# Mutations in an antibody Fv against ammonia monooxygenase

Target, ammonia monooxygenase from Burkholderiaceae (possibly a single domain): MKIEELKRDDGVRTMMFECPGCGFLHQVHVAGTNVPVWGWNGCMDRPTFTPSVLVTGVKQLTDEQHETYLKTGALPEAEPLRCHSFVTDGRIQFLDDCMHALAGQTVELSDVE

Starting Fv, numbered sequentially along each chain: VH: QVQLQESGPGLVKPSETLSLTCTVSGFSISDHNLHWVRQAPGKGLEWLGVIYKGWRIAYNTPFTSRLTISVDTSKNQFSLKLSSVTAADTAVYYCARAETLTDIHWGQGTLVTVSS VL: EIVLTQSPDFQSVTPKEKVTITCRASQSIARFLHWYQQKPDQSPKLLIKHASKLESGIPSRFSGSGSGTDFTLTINSLEAEDAATYYCQQYLEPPETFGQGTKLEIK

Predicted structure:
Amino acid sequence: MKIEELKRDDGVRTMMFECPGCGFLHQVHVAGTNVPVWGWNGCMDRPTFTPSVLVTGVKQLTDEQHETYLKTGALPEAEPLRCHSFVTDGRIQFLDDCMHALAGQTVELSDVE
Amino acid sequence: QVQLQESGPGLVKPSETLSLTCTVSGFSISDHNLHWVRQAPGKGLEWLGVIYKGWRIAYNTPFTSRLTISVDTSKNQFSLKLSSVTAADTAVYYCARAETLTDIHWGQGTLVTVSS
Amino acid sequence: EIVLTQSPDFQSVTPKEKVTITCRASQSIARFLHWYQQKPDQSPKLLIKHASKLESGIPSRFSGSGSGTDFTLTINSLEAEDAATYYCQQYLEPPETFGQGTKLEIK
Repeated sequence: MKIEELKRDDGVRTMMFECPGCGFLHQVHVAGTNVPVWGWNGCMDRPTFTPSVLVTGVKQLTDEQHETYLKTGALPEAEPLRCHSFVTDGRIQFLDDCMHALAGQTVELSDVE
Repeated sequence: QVQLQESGPGLVKPSETLSLTCTVSGFSISDHNLHWVRQAPGKGLEWLGVIYKGWRIAYNTPFTSRLTISVDTSKNQFSLKLSSVTAADTAVYYCARAETLTDIHWGQGTLVTVSS
Repeated sequence: EIVLTQSPDFQSVTPKEKVTITCRASQSIARFLHWYQQKPDQSPKLLIKHASKLESGIPSRFSGSGSGTDFTLTINSLEAEDAATYYCQQYLEPPETFGQGTKLEIK
């Protein structure tokens, strides 16, 4: 199985997969109200989600950047974190704008179990 | 062979910064998730934070203002700095590699005592 | 934050007995839970990953079960060397959390 359902008590169905580019679990809502909902092909071992999956955030400071801040009071410009992908038939296609080592590549999703 | 080894001073004065380094071998730190966990004497395990494949960091909530996790990929090391320490920060500190379905590897741990 | 509550906190047990330790999550974590064993002055040792998968090299008397909020570690026939503290850990999302621990002692 490449995805696992997170059972919720609020009526939202959420599917989770381990992102080989990011190293952490991504959550995709496939049913519910008051949340963005993706289409899902119903398959646990060869999932397809529509549309693309986008995960964003902000990078933490490196040791060097932190030391510079302590010495000078200067903060570097925040560096965005971006993971943008299409999940089709159990494979994940990373777009070129991903900020991790698998940008532009297509790989199999890992088994969760 | 996968190995993780904590190093740093065993004694730190109150109000100073606790600084530890985890040196790893048998894998690249940019390919794996790396955690810091601590355990105060006689107490349970406390998760401090993680760096995901060398790029995204998450901290446990009480530590967000005091804790910095960082990496040096050229030395295959990742580090912990905890500022403004008190006696409550006395603990054995562990580094660990852990993903969902890979083997989980812990360092041997290093005791840090915060005392005047 | 997801809180894990273990039960019991402490149990004095006789060898060859069946021991059950529970871990209850404050919200669903699916099966994203590990069980660890820790002996004094040692690093934690992984026993069970992903709720029910026995780690390589761990004796078959250990088993794990559960999904959602309720999880169980079972030691089917206790050995003297199983005297230790046991922890559950959730790894669904940060901050990752541990249960408070269950200490087993041999009578």

All structures and binding outcomes came from computed models of the complex, not from measurements.

## Heavy-chain Y52P with light-chain I29L, A30V and E93L

The first mutant combined four mutations. Heavy-chain Y52 had rested on target F24, and light-chain A30 on target E4 and L6. Light-chain I29 and E93 had only grazed target L6 and Q27, respectively.

Computed binding fell sharply, and the starting design remained the baseline. The mutant could not be placed reliably on the target, and no single mutation could be blamed.

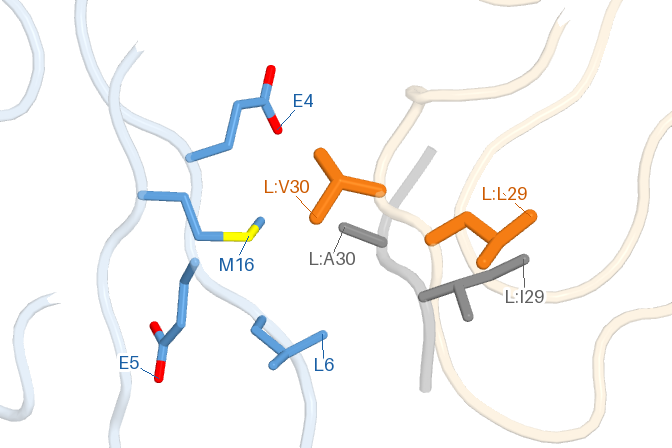
Light-chain A30V and I29L near target E4, L6 and M16, with old side chains gray, new ones orange and target residues blue. Here and below, any dashes link polar atoms that lie close in one sampled model; a bond that most other predictions lack is treated as absent in the text.

## Light-chain A30K

Lysine replaced the small CDR-L1 alanine that sat against target E4 and L6.

The mutation was predicted to impair binding severely and was dropped. No dependable binding mode emerged. Although lysine could in principle pair with target E4, its long, charged side chain may have fitted poorly beside the nonpolar target L6.

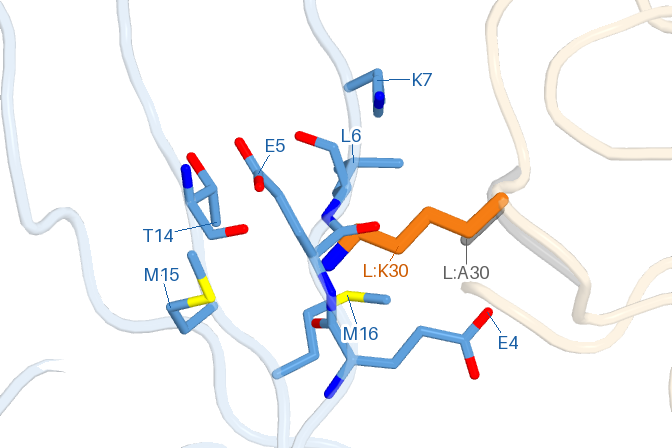
Light-chain A30K overlaid on the baseline pose, near target E4, L6 and K7.

## Heavy-chain Y52N and L101I with light-chain S28D and L92N

In the baseline, heavy-chain Y52 contacted target F24, and heavy-chain L101 lay against target D111 and V112. Light-chain S28 hydrogen-bonded to the backbone of target K7, while light-chain L92 touched target L6 and M16.

Computed binding went far down, so the baseline stood. The model was too uncertain to show new contacts. Placing polar asparagines against hydrophobic target residues was a plausible cost, but these mutations were not tested separately.

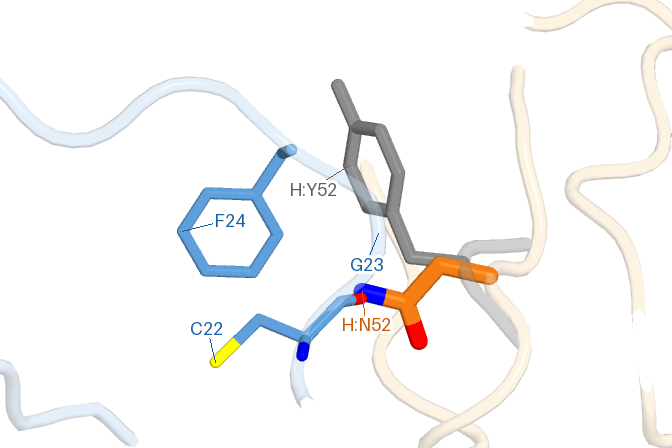
Heavy-chain Y52N superimposed on the baseline pose, beside target C22, G23 and F24.

## Light-chain R31Y

This mutant put tyrosine in place of a CDR-L1 arginine that leaned on target E4, formed a salt bridge with it and hydrogen-bonded to it through the backbone.

A large loss of binding was predicted, and arginine was kept. The Fv had no well-defined position on the target. Neutral tyrosine could not form the salt bridge, which suggested that positive charge mattered at this acidic patch.

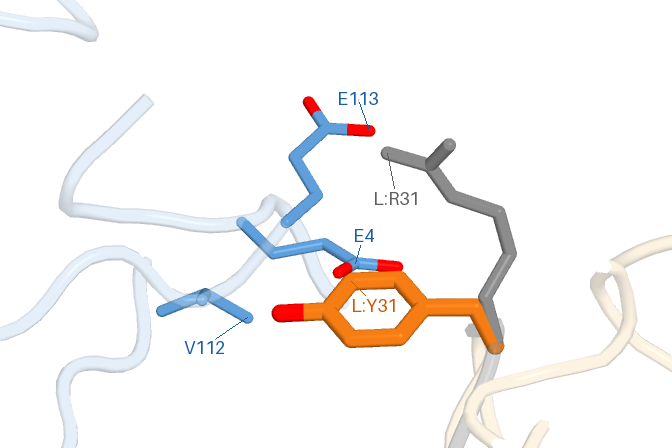
Light-chain R31Y laid over the baseline pose, with target E4, V112 and E113.

## Light-chain E93Q

E93 in CDR-L3, which only brushed target Q27, became its neutral counterpart, glutamine.

Computed binding was essentially unchanged, and the mutation was not adopted. The glutamine held no lasting target contact. Elsewhere, gains such as heavy-chain K53 reaching target P20 came with losses such as light-chain F32 leaving target V112. The charge at this peripheral position seemed to matter little.

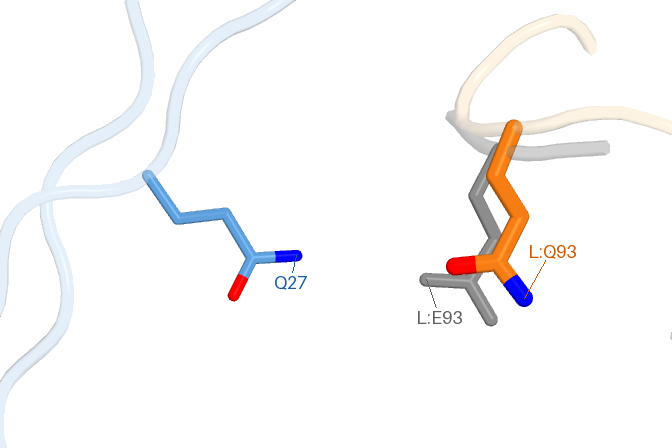
Light-chain E93Q beside target Q27.

## Light-chain L92I

The CDR-L3 leucine lying against target L6 and M16 was exchanged for isoleucine, which branches closer to the backbone.

This was predicted to improve binding, and the mutant became the baseline. Isoleucine stayed on target M16 but lost L6, so the contacts alone did not explain the gain. Its shape may have suited the loop or the methionine surface better.

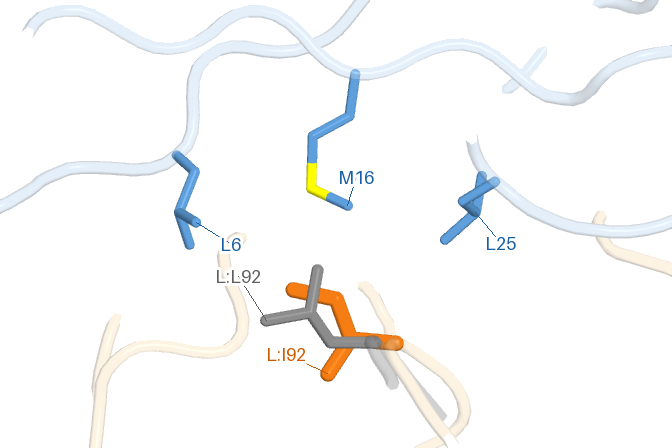
Light-chain L92I with target L6, M16 and L25.

## Heavy-chain Y52M and R56I with light-chain F32W and I92Y

Heavy-chain Y52 had covered target G23 and F24, and heavy-chain R56 target F24 and L81. Light-chain F32 had nestled among target E4, M16, L25 and V112, with light-chain I92 also on M16.

Together the mutations were predicted to impair binding greatly, and none was kept. No trustworthy complex was obtained. Enlarging both light-chain residues around target M16 might have crowded it, although the heavy-chain mutations could equally have been responsible.

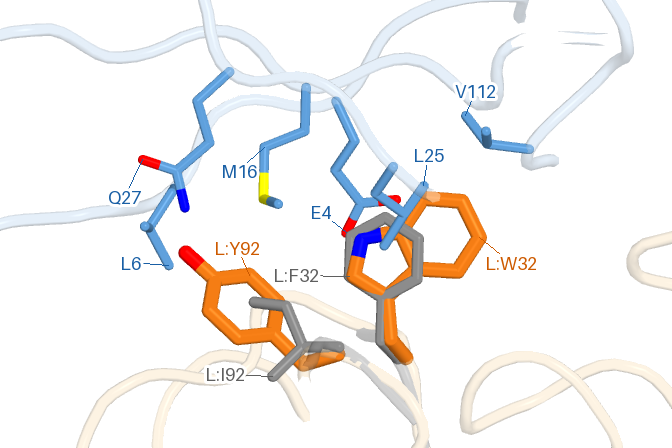
Light-chain I92Y and F32W overlaid on the baseline pose, near target E4, L6, M16, L25 and V112.

## Heavy-chain W55F

Phenylalanine replaced the CDR-H2 tryptophan, which hydrogen-bonded to the backbone of target C22 and lay against target C22, L81, M99 and H100.

Computed binding held about level, and the baseline kept tryptophan. The smaller ring made no persistent target contact. Heavy-chain K53 also left target C22, and light-chain S28 lost its hydrogen bond to target K7. The contacts did not explain why these losses were tolerated.

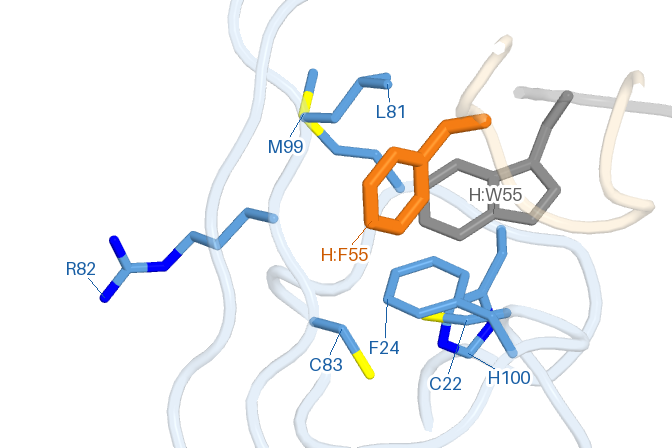
Heavy-chain W55F among target C22, L81, M99 and H100.

## Heavy-chain I29L, H32Y and R56F with light-chain I92L

Heavy-chain I29 and H32, in CDR-H1, had no stable target contacts, whereas heavy-chain R56 rested on target F24 and L81. Light-chain I92, on target M16, reverted to leucine.

Computed binding went up, and all four mutations entered the baseline. Heavy-chain F56 kept the arginine's partners, the mutated CDR-H1 residues stayed off the target, and light-chain L92 only skimmed target L6, M16 and L25. Heavy-chain L101 moved from target D111 and V112 to E18 and L25, and its backbone took over hydrogen bonding to E18 from heavy-chain T100. A nonpolar residue on target F24 and L81 may have helped, as may the rearranged CDR-H3 contacts, but no mutation could be credited alone.

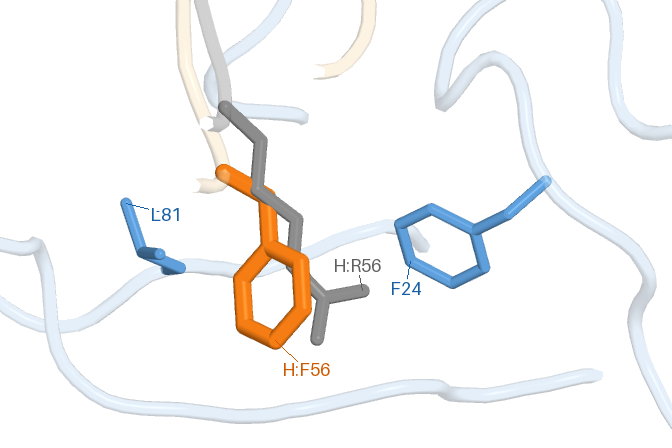
Heavy-chain R56F against target F24 and L81.

## Heavy-chain L101W

Tryptophan was substituted for the CDR-H3 leucine that now touched target E18 and L25 and hydrogen-bonded to E18 through its backbone.

The mutation was predicted to impair binding, so leucine stayed. Tryptophan settled on target V112 instead. Heavy-chain T100 regained its hydrogen bond to target E18, but heavy-chain E99 came close to that same negative charge. Light-chain H50 also lost its hydrogen bond to target V112 and its contact with E113. The bulky ring probably disturbed both its own loop and the neighboring light-chain contacts.

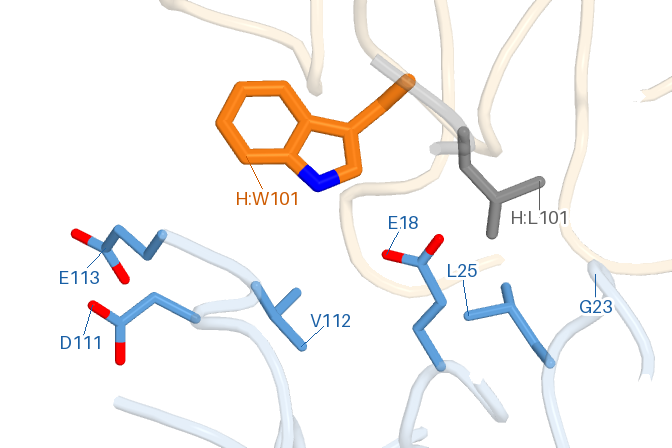
Heavy-chain L101W with target E18, L25, V112 and E113.

## Light-chain A30G

This mutation removed the methyl side chain from the alanine facing target E4 and L6.

Computed binding hardly moved, and alanine was retained. Glycine made only glancing contact with target L6, and light-chain H50 lost its hydrogen bond to the backbone of target V112. The methyl group appeared dispensable.

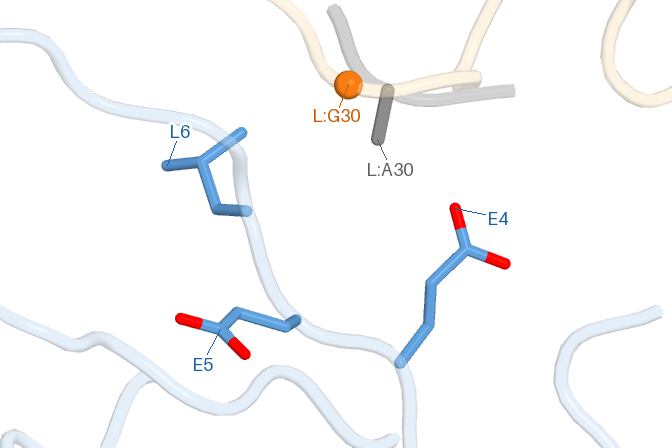
Light-chain A30G beside target E4, E5 and L6.

## Heavy-chain F56V

The CDR-H2 phenylalanine on target F24 and L81 was reduced to valine.

Predicted binding improved, making this mutant the baseline. Valine reached the same target residues, so the contacts offered no direct explanation. A compact, branched side chain may have met this hydrophobic patch with less strain than an aromatic ring.

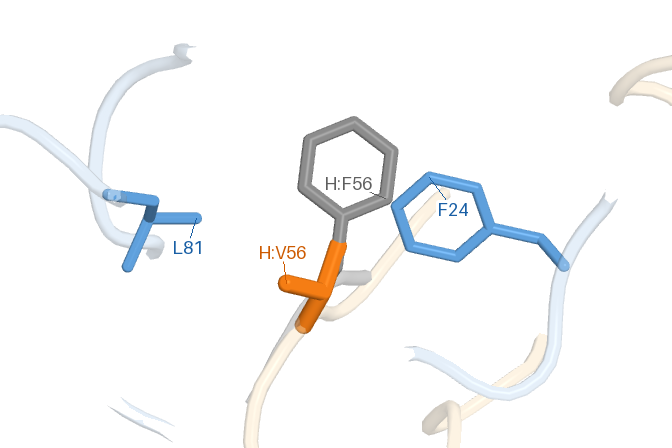
Heavy-chain F56V next to target F24 and L81.

## Heavy-chain I57T and T100N with light-chain R31Y and Y91M

Heavy-chain I57 had held target Q60 through packing and a backbone hydrogen bond. Light-chain R31 had done the same with target E4, while forming salt bridges to E4 and E113. Heavy-chain T100 had only brushed target E18, and light-chain Y91 target L25 and V112.

Computed binding dropped steeply, and the set was discarded. No reliable arrangement of the complex was found. Light-chain R31Y was the likeliest cause, given its effect alone in the starting design, though the others could have contributed.

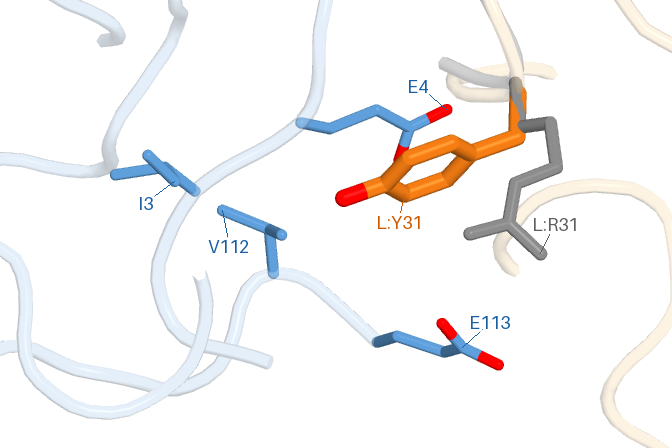
Light-chain R31Y superimposed on the baseline pose, near target I3, E4, V112 and E113.

## Heavy-chain I57T

The threonine mutation was next made alone, at the CDR-H2 isoleucine that lay on target Q60 and bonded to it through the backbone.

No appreciable change in binding was predicted, and the baseline was left as it was. Threonine kept only a faint touch on target Q60. That contact therefore seemed to contribute little, and this mutation alone was unlikely to account for the previous mutant's loss.

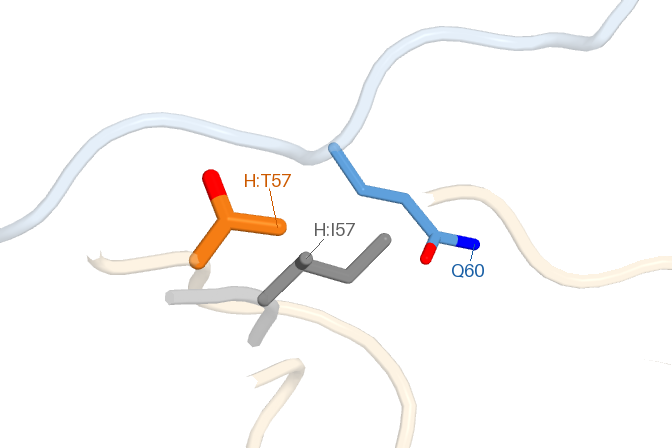
Heavy-chain I57T beside target Q60.

## Light-chain A30Y

Tyrosine took the place of the CDR-L1 alanine in contact with target E4 and L6.

Computed binding went down, and the mutation was not carried forward. The ring lay on target L6 and K7, while neighboring light-chain R31 lost its backbone hydrogen bond to target E4 and its salt bridge to E113. Light-chain L92 gained contact with target M16, but heavy-chain K53 left target C22. Accommodating the ring probably pulled the arginine out of position.

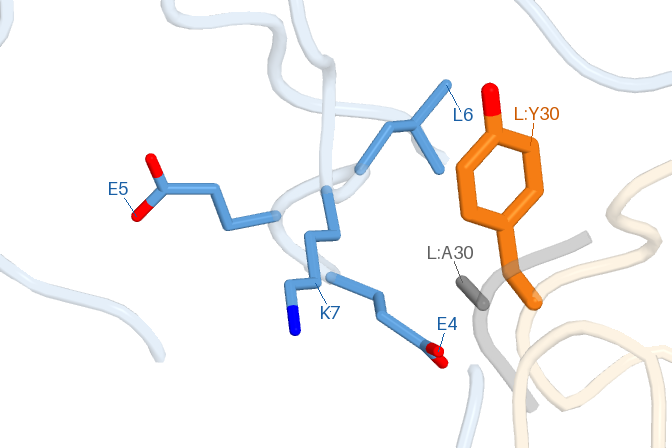
Light-chain A30Y with target E4, L6 and K7.

## Light-chain H50G

Glycine replaced the CDR-L2 histidine, which hydrogen-bonded to target E4 and the backbone of target V112 and rested against V112 and E113.

This was predicted to impair binding strongly, so histidine remained. Glycine scarcely reached target E113, and the Fv shifted on the target. Heavy-chain L101 lost its hydrogen bond to target E18, and light-chain A30 left target E4 and L6. New contacts, including a hydrogen bond from heavy-chain T102 to target E113, did not compensate. The histidine likely helped orient the whole Fv.

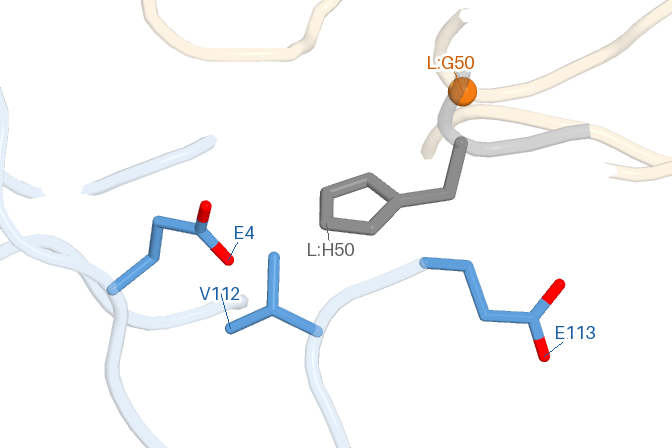
Light-chain H50G near target E4, V112 and E113.

## The final design and what the predictions favored

The best design was the baseline established by heavy-chain F56V: VH: QVQLQESGPGLVKPSETLSLTCTVSGFSLSDYNLHWVRQAPGKGLEWLGVIYKGWVIAYNTPFTSRLTISVDTSKNQFSLKLSSVTAADTAVYYCARAETLTDIHWGQGTLVTVSS VL: EIVLTQSPDFQSVTPKEKVTITCRASQSIARFLHWYQQKPDQSPKLLIKHASKLESGIPSRFSGSGSGTDFTLTINSLEAEDAATYYCQQYLEPPETFGQGTKLEIK

It carried heavy-chain I29L, H32Y and R56V relative to the start, with the light chain back at its original sequence. Its computed binding was far better than that of the starting Fv, and its interface was modelled with confidence.

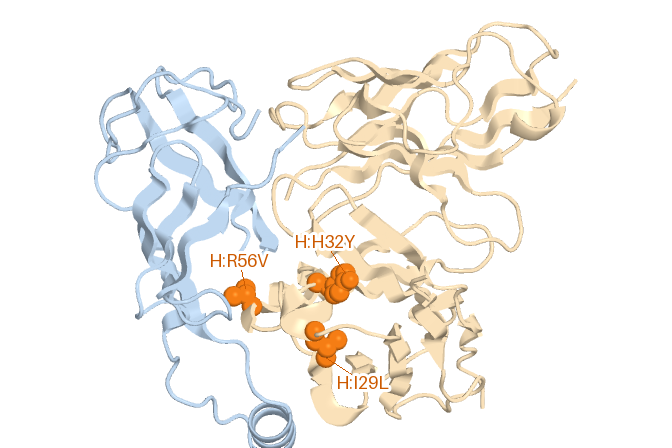
The whole final complex, with the target pale blue, the binder pale orange and side chains that differ from the start as orange spheres.

At the acidic patch formed by target E4 and E113, the predictions favored a positive charge at light-chain R31 and a hydrogen-bonding ring at light-chain H50. Replacing either alone was very costly. Beside them, light-chain position 30 was best kept small: alanine and glycine were tolerated, whereas lysine and tyrosine were not. Near target M16, light-chain position 92 accepted aliphatic residues, with isoleucine ahead of leucine in the only direct comparison.

On the heavy-chain side, the predictions favored nonpolar residues of modest size: valine over phenylalanine at position 56, against target F24 and L81, and leucine over tryptophan at position 101, against target E18 and L25. Heavy-chain W55 and I57 mattered less than their contacts suggested. Heavy-chain Y52 and light-chain F32 were changed only in combinations that fared poorly, so keeping them was prudent, though their importance was unproven. Overall, the models favored preserving the light-chain polar anchors and avoiding added bulk near them.